# Side-chain replacements in a minibinder against Imm1

The starting design was a 66-residue minibinder that set a strand and a helix against the immunity protein Imm1 from Paenibacillus. All structures and binding effects described here were computed, and none was measured.

Target sequence: MIKSISIDAWNGATFKEEIVVNPTWTDTLSILRKLDGDKFTLVFFEVSDTDSALVGGGPEYFIVSITIDDSIYTLMNDKQGNSEIPLVAGGQLGNYCDNICIELIPMLEVIRYFYETGKLLELHKWKQE

Starting binder: MPREVIEEARLEDGWTVIKLRDPDTGRYYLDLVDPDGNVRELGPSDSPLSLIRSLVKARRLIRRAR

Structure prediction before any mutation:
Amino acid sequence: MIKSISIDAWNGATFKEEIVVNPTWTDTLSILRKLDGDKFTLVFFEVSDTDSALVGGGPEYFIVSITIDDSIYTLMNDKQGNSEIPLVAGGQLGNYCDNICIELIPMLEVIRYFYETGKLLELHKWKQE
Amino acid sequence: MPREVIEEARLEDGWTVIKLRDPDTGRYYLDLVDPDGNVRELGPSDSPLSLIRSLVKARRLIRRAR
Repeated sequence: MIKSISIDAWNGATFKEEIVVNPTWTDTLSILRKLDGDKFTLVFFEVSDTDSALVGGGPEYFIVSITIDDSIYTLMNDKQGNSEIPLVAGGQLGNYCDNICIELIPMLEVIRYFYETGKLLELHKWKQE
Repeated sequence: MPREVIEEARLEDGWTVIKLRDPDTGRYYLDLVDPDGNVRELGPSDSPLSLIRSLVKARRLIRRAR
């Protein structure tokens, strides 16, 4: 069960955290769709001390990482990783390999499965960190 | 050479996250500064993804201090 979900909200070089305790899926979907790579750049899911998830970036591409039993997994797409895409996550501009830059629909699929089950959707590729 | 401050990000409740770069190694670091000015180093970050993980760590530490 997801304990809380938070999203950063930037105003220049200052940010605050907006937090929802015991979020519904409707809450979760609404928050994830706020990610624009500008004002809203990083969503964090707290489950326990060992289990969590993050989604960063937007509005078109996202980084998705899920932690289960302290093991960190990053969602991959089918691309070769030959180029990089600039994304803003946690208010930080970074260049990310295109093979971990996830589009909206796959991101929502994976996060919904994690929300419902606490597990990785194994139909997708994951890189353990 | 001393680490160079790249960016500062201020939380509304007085905490600061500082991104630094070691010019000798090219590594990035995040420092978390509490409202009293005490500094905690969140380790080196060799990639944008590891930097995000350090930012999440900072936010969790802040939450637990409240």

The binder's first strand and the following loop made backbone hydrogen bonds with target A13 and F15. Its helix placed I52 and V56 on a hydrophobic surface that included target L42, F44 and L54, while arginines farther along paired with target E17, E46 and D49. Each variant below changed the parent, meaning the best binder at that point.

## Variant 1: R to Y at position 53, L to N at position 55

Our calculations indicated that this pair disfavored complex formation. On the helix, Y53 kept arginine's contact with target I72, reached L54 and hydrogen bonded to S65 and T74. N55, however, gave up leucine's contact with target G90, a loss that may have outweighed those additions.

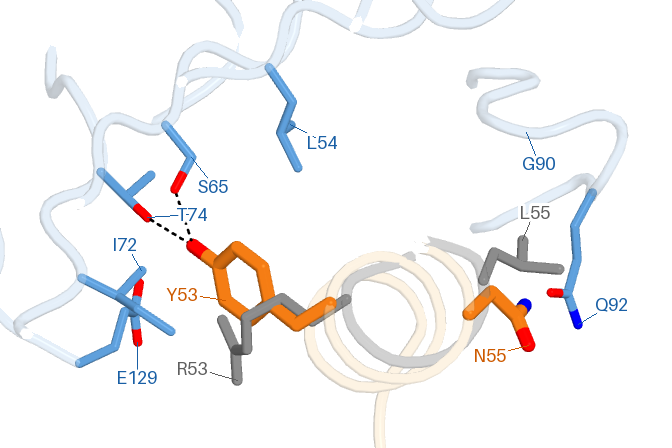
R to Y at position 53 and L to N at position 55, with old side chains gray, new ones orange, and target residues including S65, I72 and G90 blue. Here and below, any dashes link polar atoms that lie close in one sampled model; the text follows the consensus of the predictions, so the two can differ.

## Variant 2: L to S at position 11

This replacement was expected to raise affinity, and it was carried forward. Serine touched target F15 as leucine had, while binder V17 newly reached F15 and binder R59 reached target D8. A smaller strand residue may have let its neighbors settle closer.

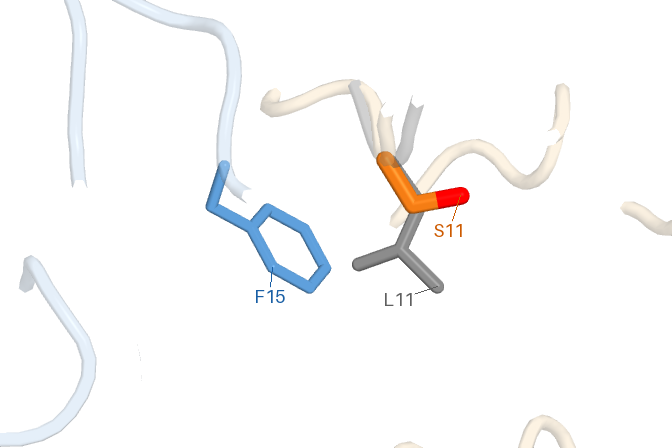
L to S at position 11, beside target F15.

## Variant 3: R to V at position 10, K to T at position 19

This variant showed a predicted gain in affinity and became the parent. V10 kept the backbone bonds to target A13 and F15, and T19 kept the hydrogen bond to target Q92, although binder E7 lost its own. The contacts did not explain the gain, but both new residues are beta-branched and may have steadied their strands.

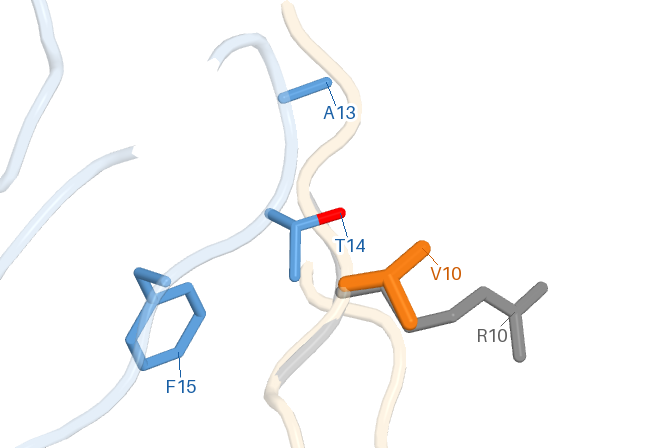
R to V at position 10, with target A13, T14 and F15.

## Variant 4: E to D at position 7, L to R at position 55

With these replacements, predicted binding suffered. D7 and R55 both settled against target Q92, which binder L51 stopped touching, and binder R59 switched its salt bridge from target D8 to E17. The long arginine beside target G90 may have disturbed its neighbors, though it was not tested alone.

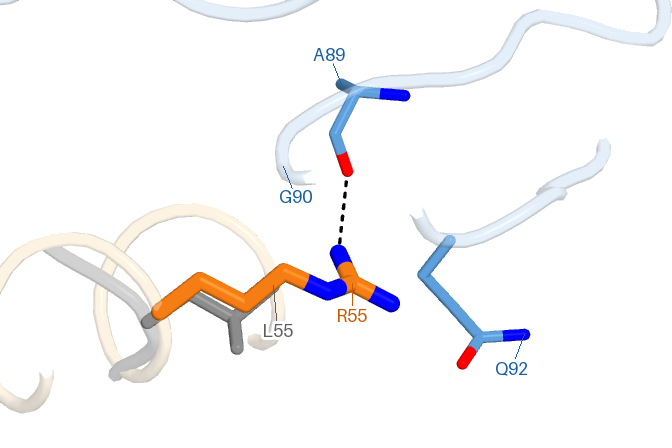
L to R at position 55, with target A89, G90 and Q92.

## Variant 5: M to N at position 1, E to F at position 7, R to Y at position 59

The model suggested that affinity stayed about where it was, so the parent was kept. Position 1 had no lasting target contact either way. Y59 lost arginine's salt bridge to target D8 and hydrogen bond to the G90 backbone, while F7 lay against target W10, G91 and Q92, possibly compensating.

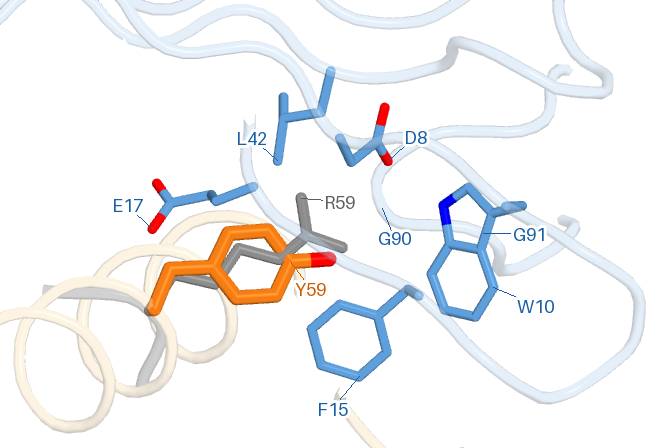
R to Y at position 59, with target D8, F15, E17 and L42.

## Variant 6: R to E at position 27, V to I at position 33, R to H at position 53

These replacements appeared to improve predicted binding, and all were carried forward. H53 retained target I72, added L54 and hydrogen bonded to S65, while binder I52 reached target I63. A compact polar ring plausibly suited this mixed surface. Positions 27 and 33, in the third strand, made no steady target contact but could have contributed through the fold.

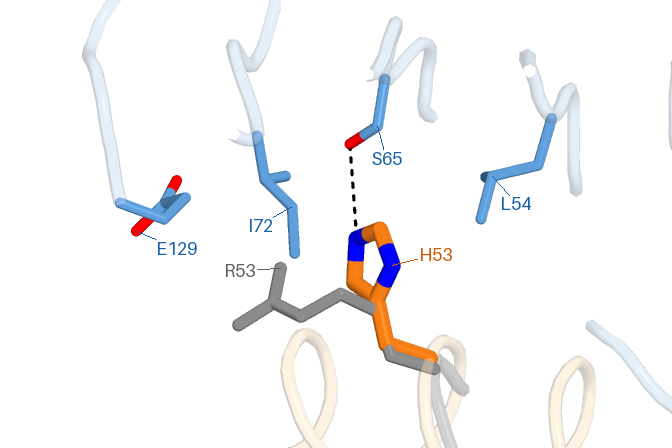
R to H at position 53, with target L54, S65 and I72.

## Variant 7: V to W at position 10, R to K at position 64

Our calculations indicated that this pair was roughly neutral toward complex formation, and the parent stayed. W10 kept the backbone pairing and rested against target A13, while K64 lost arginine's salt bridges to target E46 and D49. The effects may have cancelled, or both may have been small.

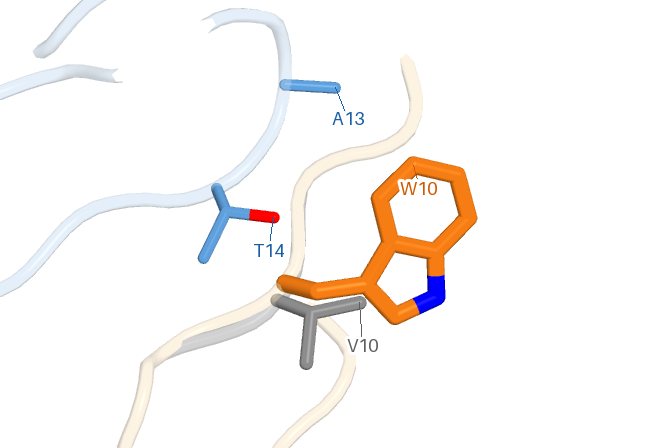
V to W at position 10, with target A13 and T14.

## Variant 8: V to I at position 17, I to V at position 52, H to R at position 53

This combination was expected to leave affinity essentially intact and was not adopted. I17 still touched target F15, and V52 exchanged target I63 and Y96 for L42. R53 lost target L54 and S65, but a hydrogen bond to T74 and a salt bridge to E129 perhaps made up for them.

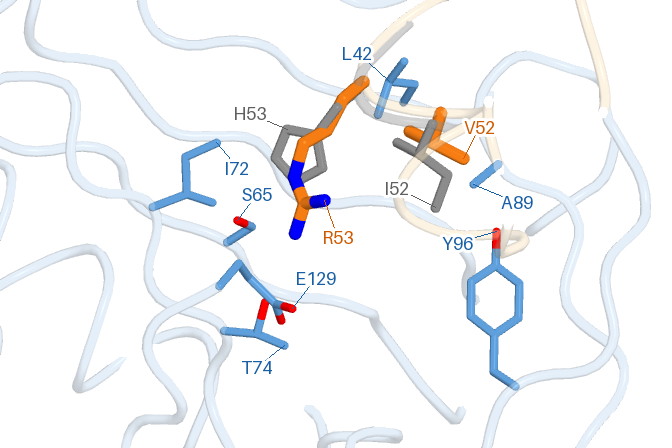
I to V at position 52 and H to R at position 53, with target L42, T74, Y96 and E129.

## Variant 9: I to V at position 52

Alone, this replacement gave no real change in predicted affinity, so isoleucine stayed. Valine again traded target I63 and Y96 for L42 while holding L54 and A89. This hydrophobic patch apparently accepted either branched side chain.

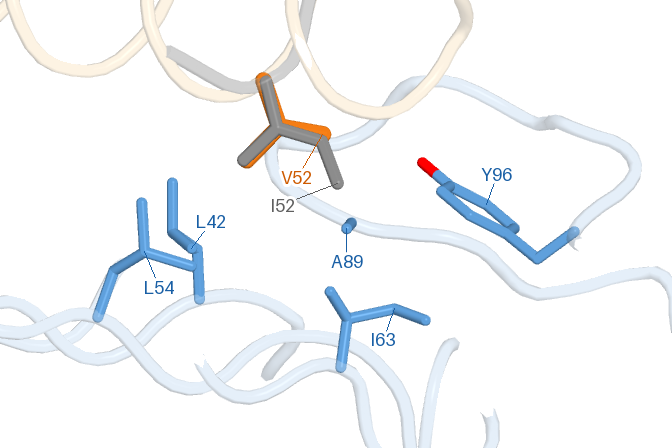
I to V at position 52, with target L42, L54, I63, A89 and Y96.

## Variant 10: A to L at position 9, E to R at position 12, R to Y at position 59

Here, modelled binding suffered badly. R12 put a positive loop residue next to target K16, and Y59 lost the polar links to target D8 and G90. L9 added target A13, but binder V17, L51 and I52 all lost contacts. Charge repulsion was a plausible contributor, though no replacement was isolated.

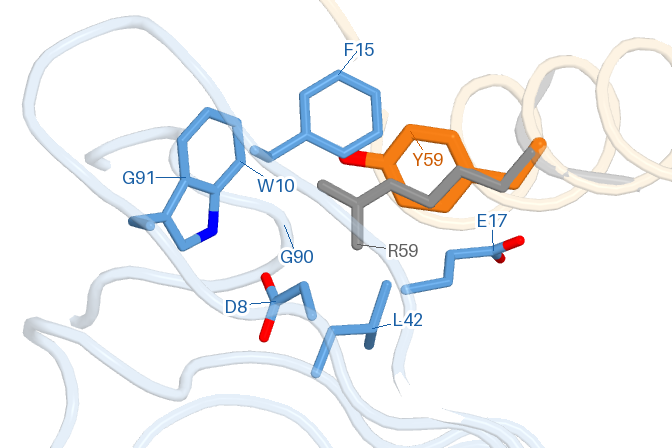
R to Y at position 59, with target D8, F15, L42 and G90.

## Variant 11: L to T at position 55

The model suggested that threonine left affinity near the parent's, and leucine was kept. T55 only grazed target L42 and G90, while binder E7 hydrogen bonded to target Q92 and binder P48 reached target G94. Leucine's closer fit against G90 therefore seemed dispensable.

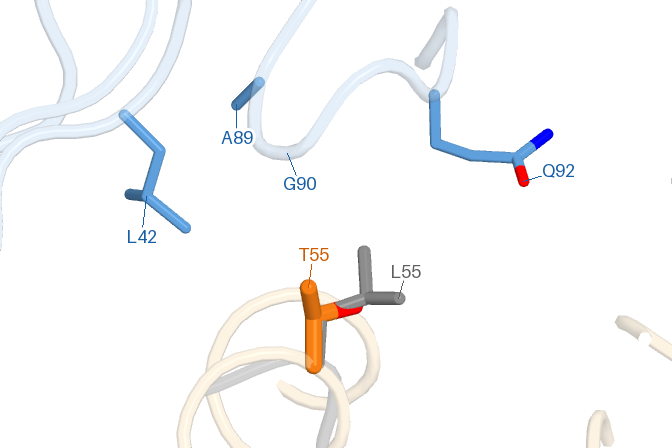
L to T at position 55, with target L42, G90 and Q92.

## Variant 12: S to L at position 11, H to A at position 53

This pair appeared to impair predicted binding severely. Alanine lost histidine's contacts with target L54, S65 and I72. L11 still touched target F15, but binder V17 no longer did, reversing the change seen in variant 2. Both replacements probably contributed.

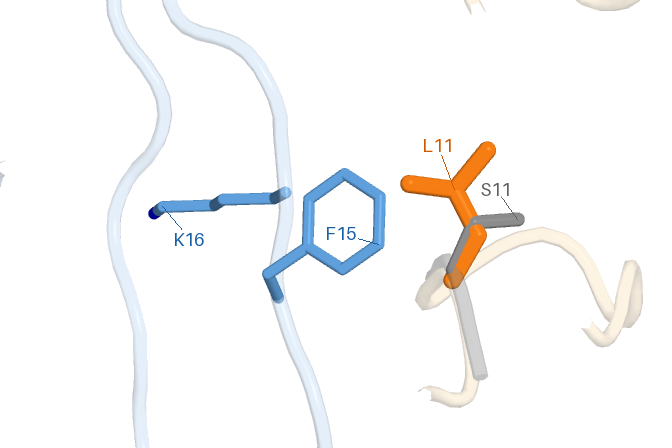
S to L at position 11, with target F15 and K16.

## Variant 13: H to R at position 53, R to Y at position 59

Our calculations indicated that these replacements disfavored complex formation. R53 touched only target I72, without the extra polar contacts it had in variant 8. Y59 kept a hydrogen bond to the target G90 backbone but, being uncharged, could not replace the salt bridge to D8. Either loss could have mattered.

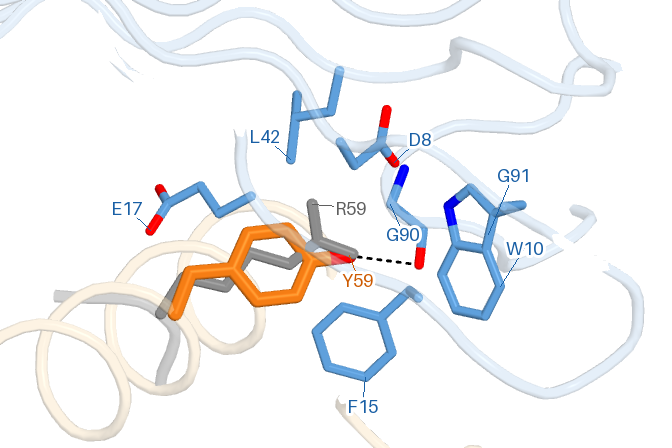
R to Y at position 59, near target D8, F15 and G90.

## Variant 14: V to R at position 10, H to R at position 53, R to L at position 59

This set was expected to lower affinity. R10 preserved the strand pairing, but R53 again held only target I72, and L59 held only target F15. Leucine offers nothing to acidic groups like target D8 and E17, which may explain part of the decline.

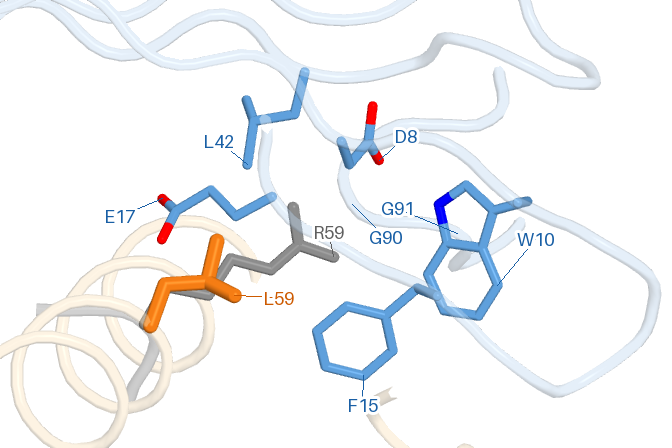
R to L at position 59, with target D8, F15 and E17.

## Variant 15: S to A at position 45

This variant showed no appreciable change in computed affinity and was set aside. Neither loop residue held a contact with the target. Binder R60 lost its bond to the target S48 backbone and binder R64 its salt bridge to target D49, suggesting that those links counted for little.

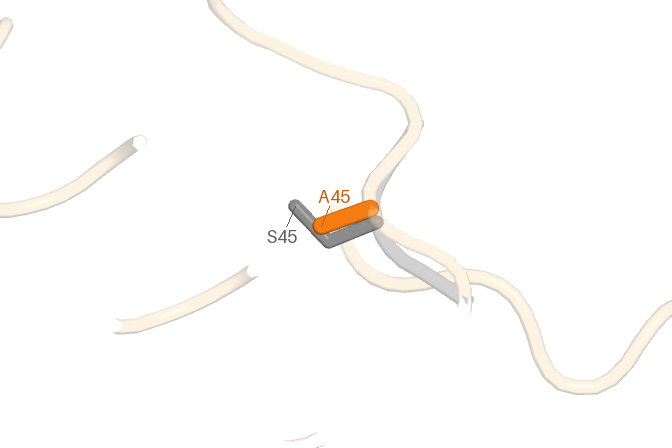
S to A at position 45, with no target residue close enough to draw.

## Variant 16: A to S at position 9, L to F at position 51, I to F at position 62

With this combination, predicted binding weakened. S9 still met target W10 and F15, F51 still met target Q92, and F62 engaged target F15 more fully, while binder R59 no longer lay against target G90. A polar serine beside aromatic rings or added bulk on the helix might have been responsible, but the contacts did not settle it.

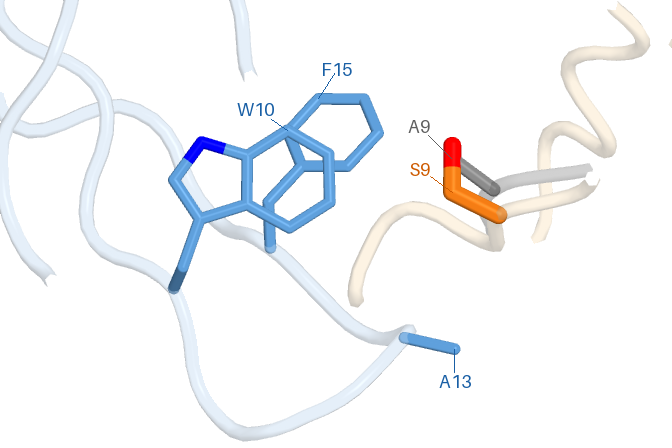
A to S at position 9, with target W10, A13 and F15.

## Variant 17: L to W at position 49

The model suggested that tryptophan left affinity lower than before. Leucine had touched target T74 and E129, whereas the large ring spread across target L54, I63, V64, S65, T74 and Y96. Binder I52 lost its own hold on L54, I63 and Y96, so tryptophan apparently displaced a well-seated helix neighbor.

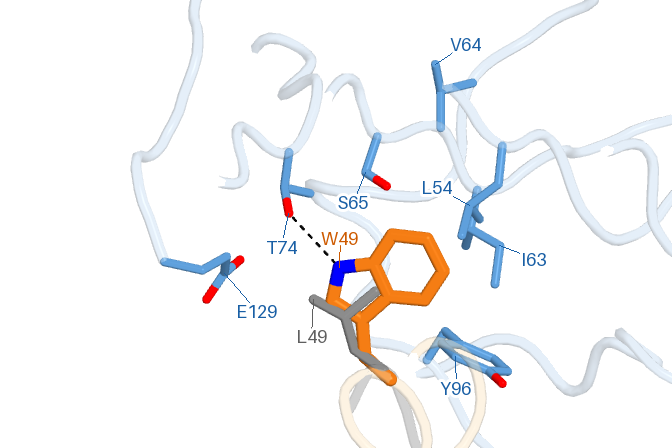
L to W at position 49, with target L54, I63, T74 and Y96.

## Variant 18: E to D at position 12

This replacement appeared to have little effect on predicted binding, and glutamate stayed. Aspartate kept the backbone bond to target F15 and the contact with K16. With the negative charge preserved, side-chain length seemed unimportant.

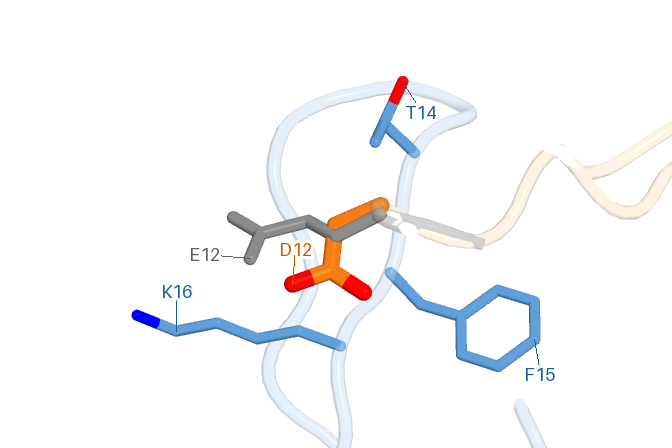
E to D at position 12, with target T14, F15 and K16.

## Variant 19: E to T at position 12, R to Y at position 63

Our calculations indicated that this pair was about neutral, leaving the parent in place. T12 kept the contacts with target F15 and K16, suggesting that a negative charge was optional. Y63 rested on target I19 as arginine had. Binder H53 lost its hydrogen bond to target S65 without an evident net cost.

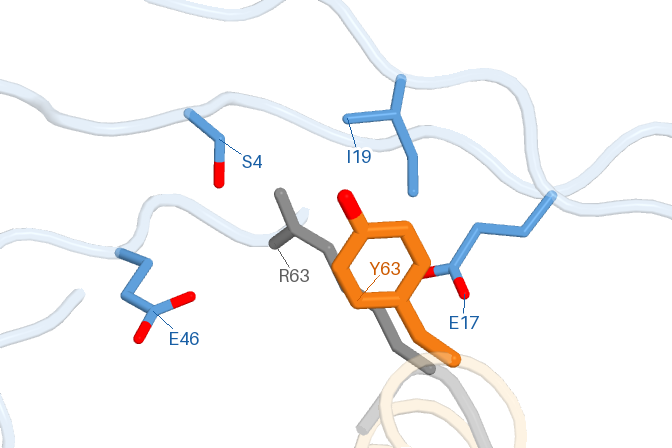
R to Y at position 63, with target E17, I19 and E46.

## The best design and what the predictions favored

Variant 6 was best overall, with far better predicted binding than the start and a confidently modelled interface. It carried R to V at position 10, L to S at 11, K to T at 19, R to E at 27, V to I at 33 and R to H at 53.

Final binder: MPREVIEEAVSEDGWTVITLRDPDTGEYYLDLIDPDGNVRELGPSDSPLSLIHSLVKARRLIRRAR

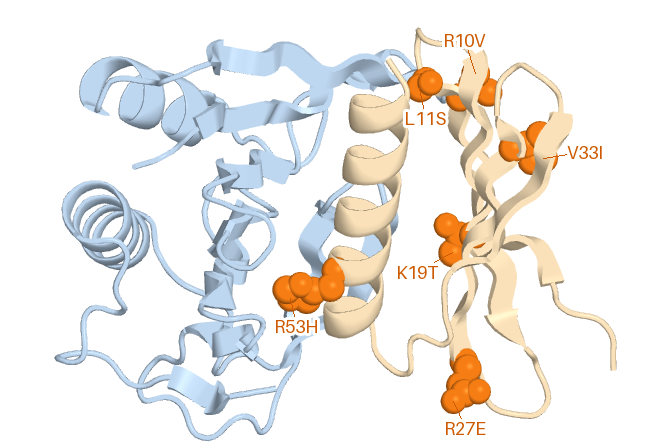
The final complex, with the target pale blue, the binder pale orange and side chains that differ from the start as orange spheres.

Along the strand, the predictions favored backbone pairing from binder positions 10 and 12 to target A13 and F15, with binder A9 and V17 also against F15. A small serine at position 11 was the only gain traced to a single replacement. Beta-branched residues at 10 and 19 were favored together, and position 12 accepted acidic or neutral polar side chains.

On the helix, they favored a branched hydrophobic residue at 52 against target L54 and A89, and histidine at 53 beside target S65 and I72, although histidine was never tested alone. Arginine at 59 suited target D8 and the G90 backbone, and only the variant that also carried F7 gave it up without a predicted loss. Binder V56 and R60 covered target F44 but were never varied, while position 55 accepted leucine or threonine.

The clearest things to avoid in these predictions were tryptophan at 49 and leucine at 11. Combined replacements also argued, less firmly, against a positive charge at 12, alanine at 53, and asparagine or arginine at 55. Overall, the modelled target favored side chains that fitted their own patch while leaving their neighbors' contacts in place.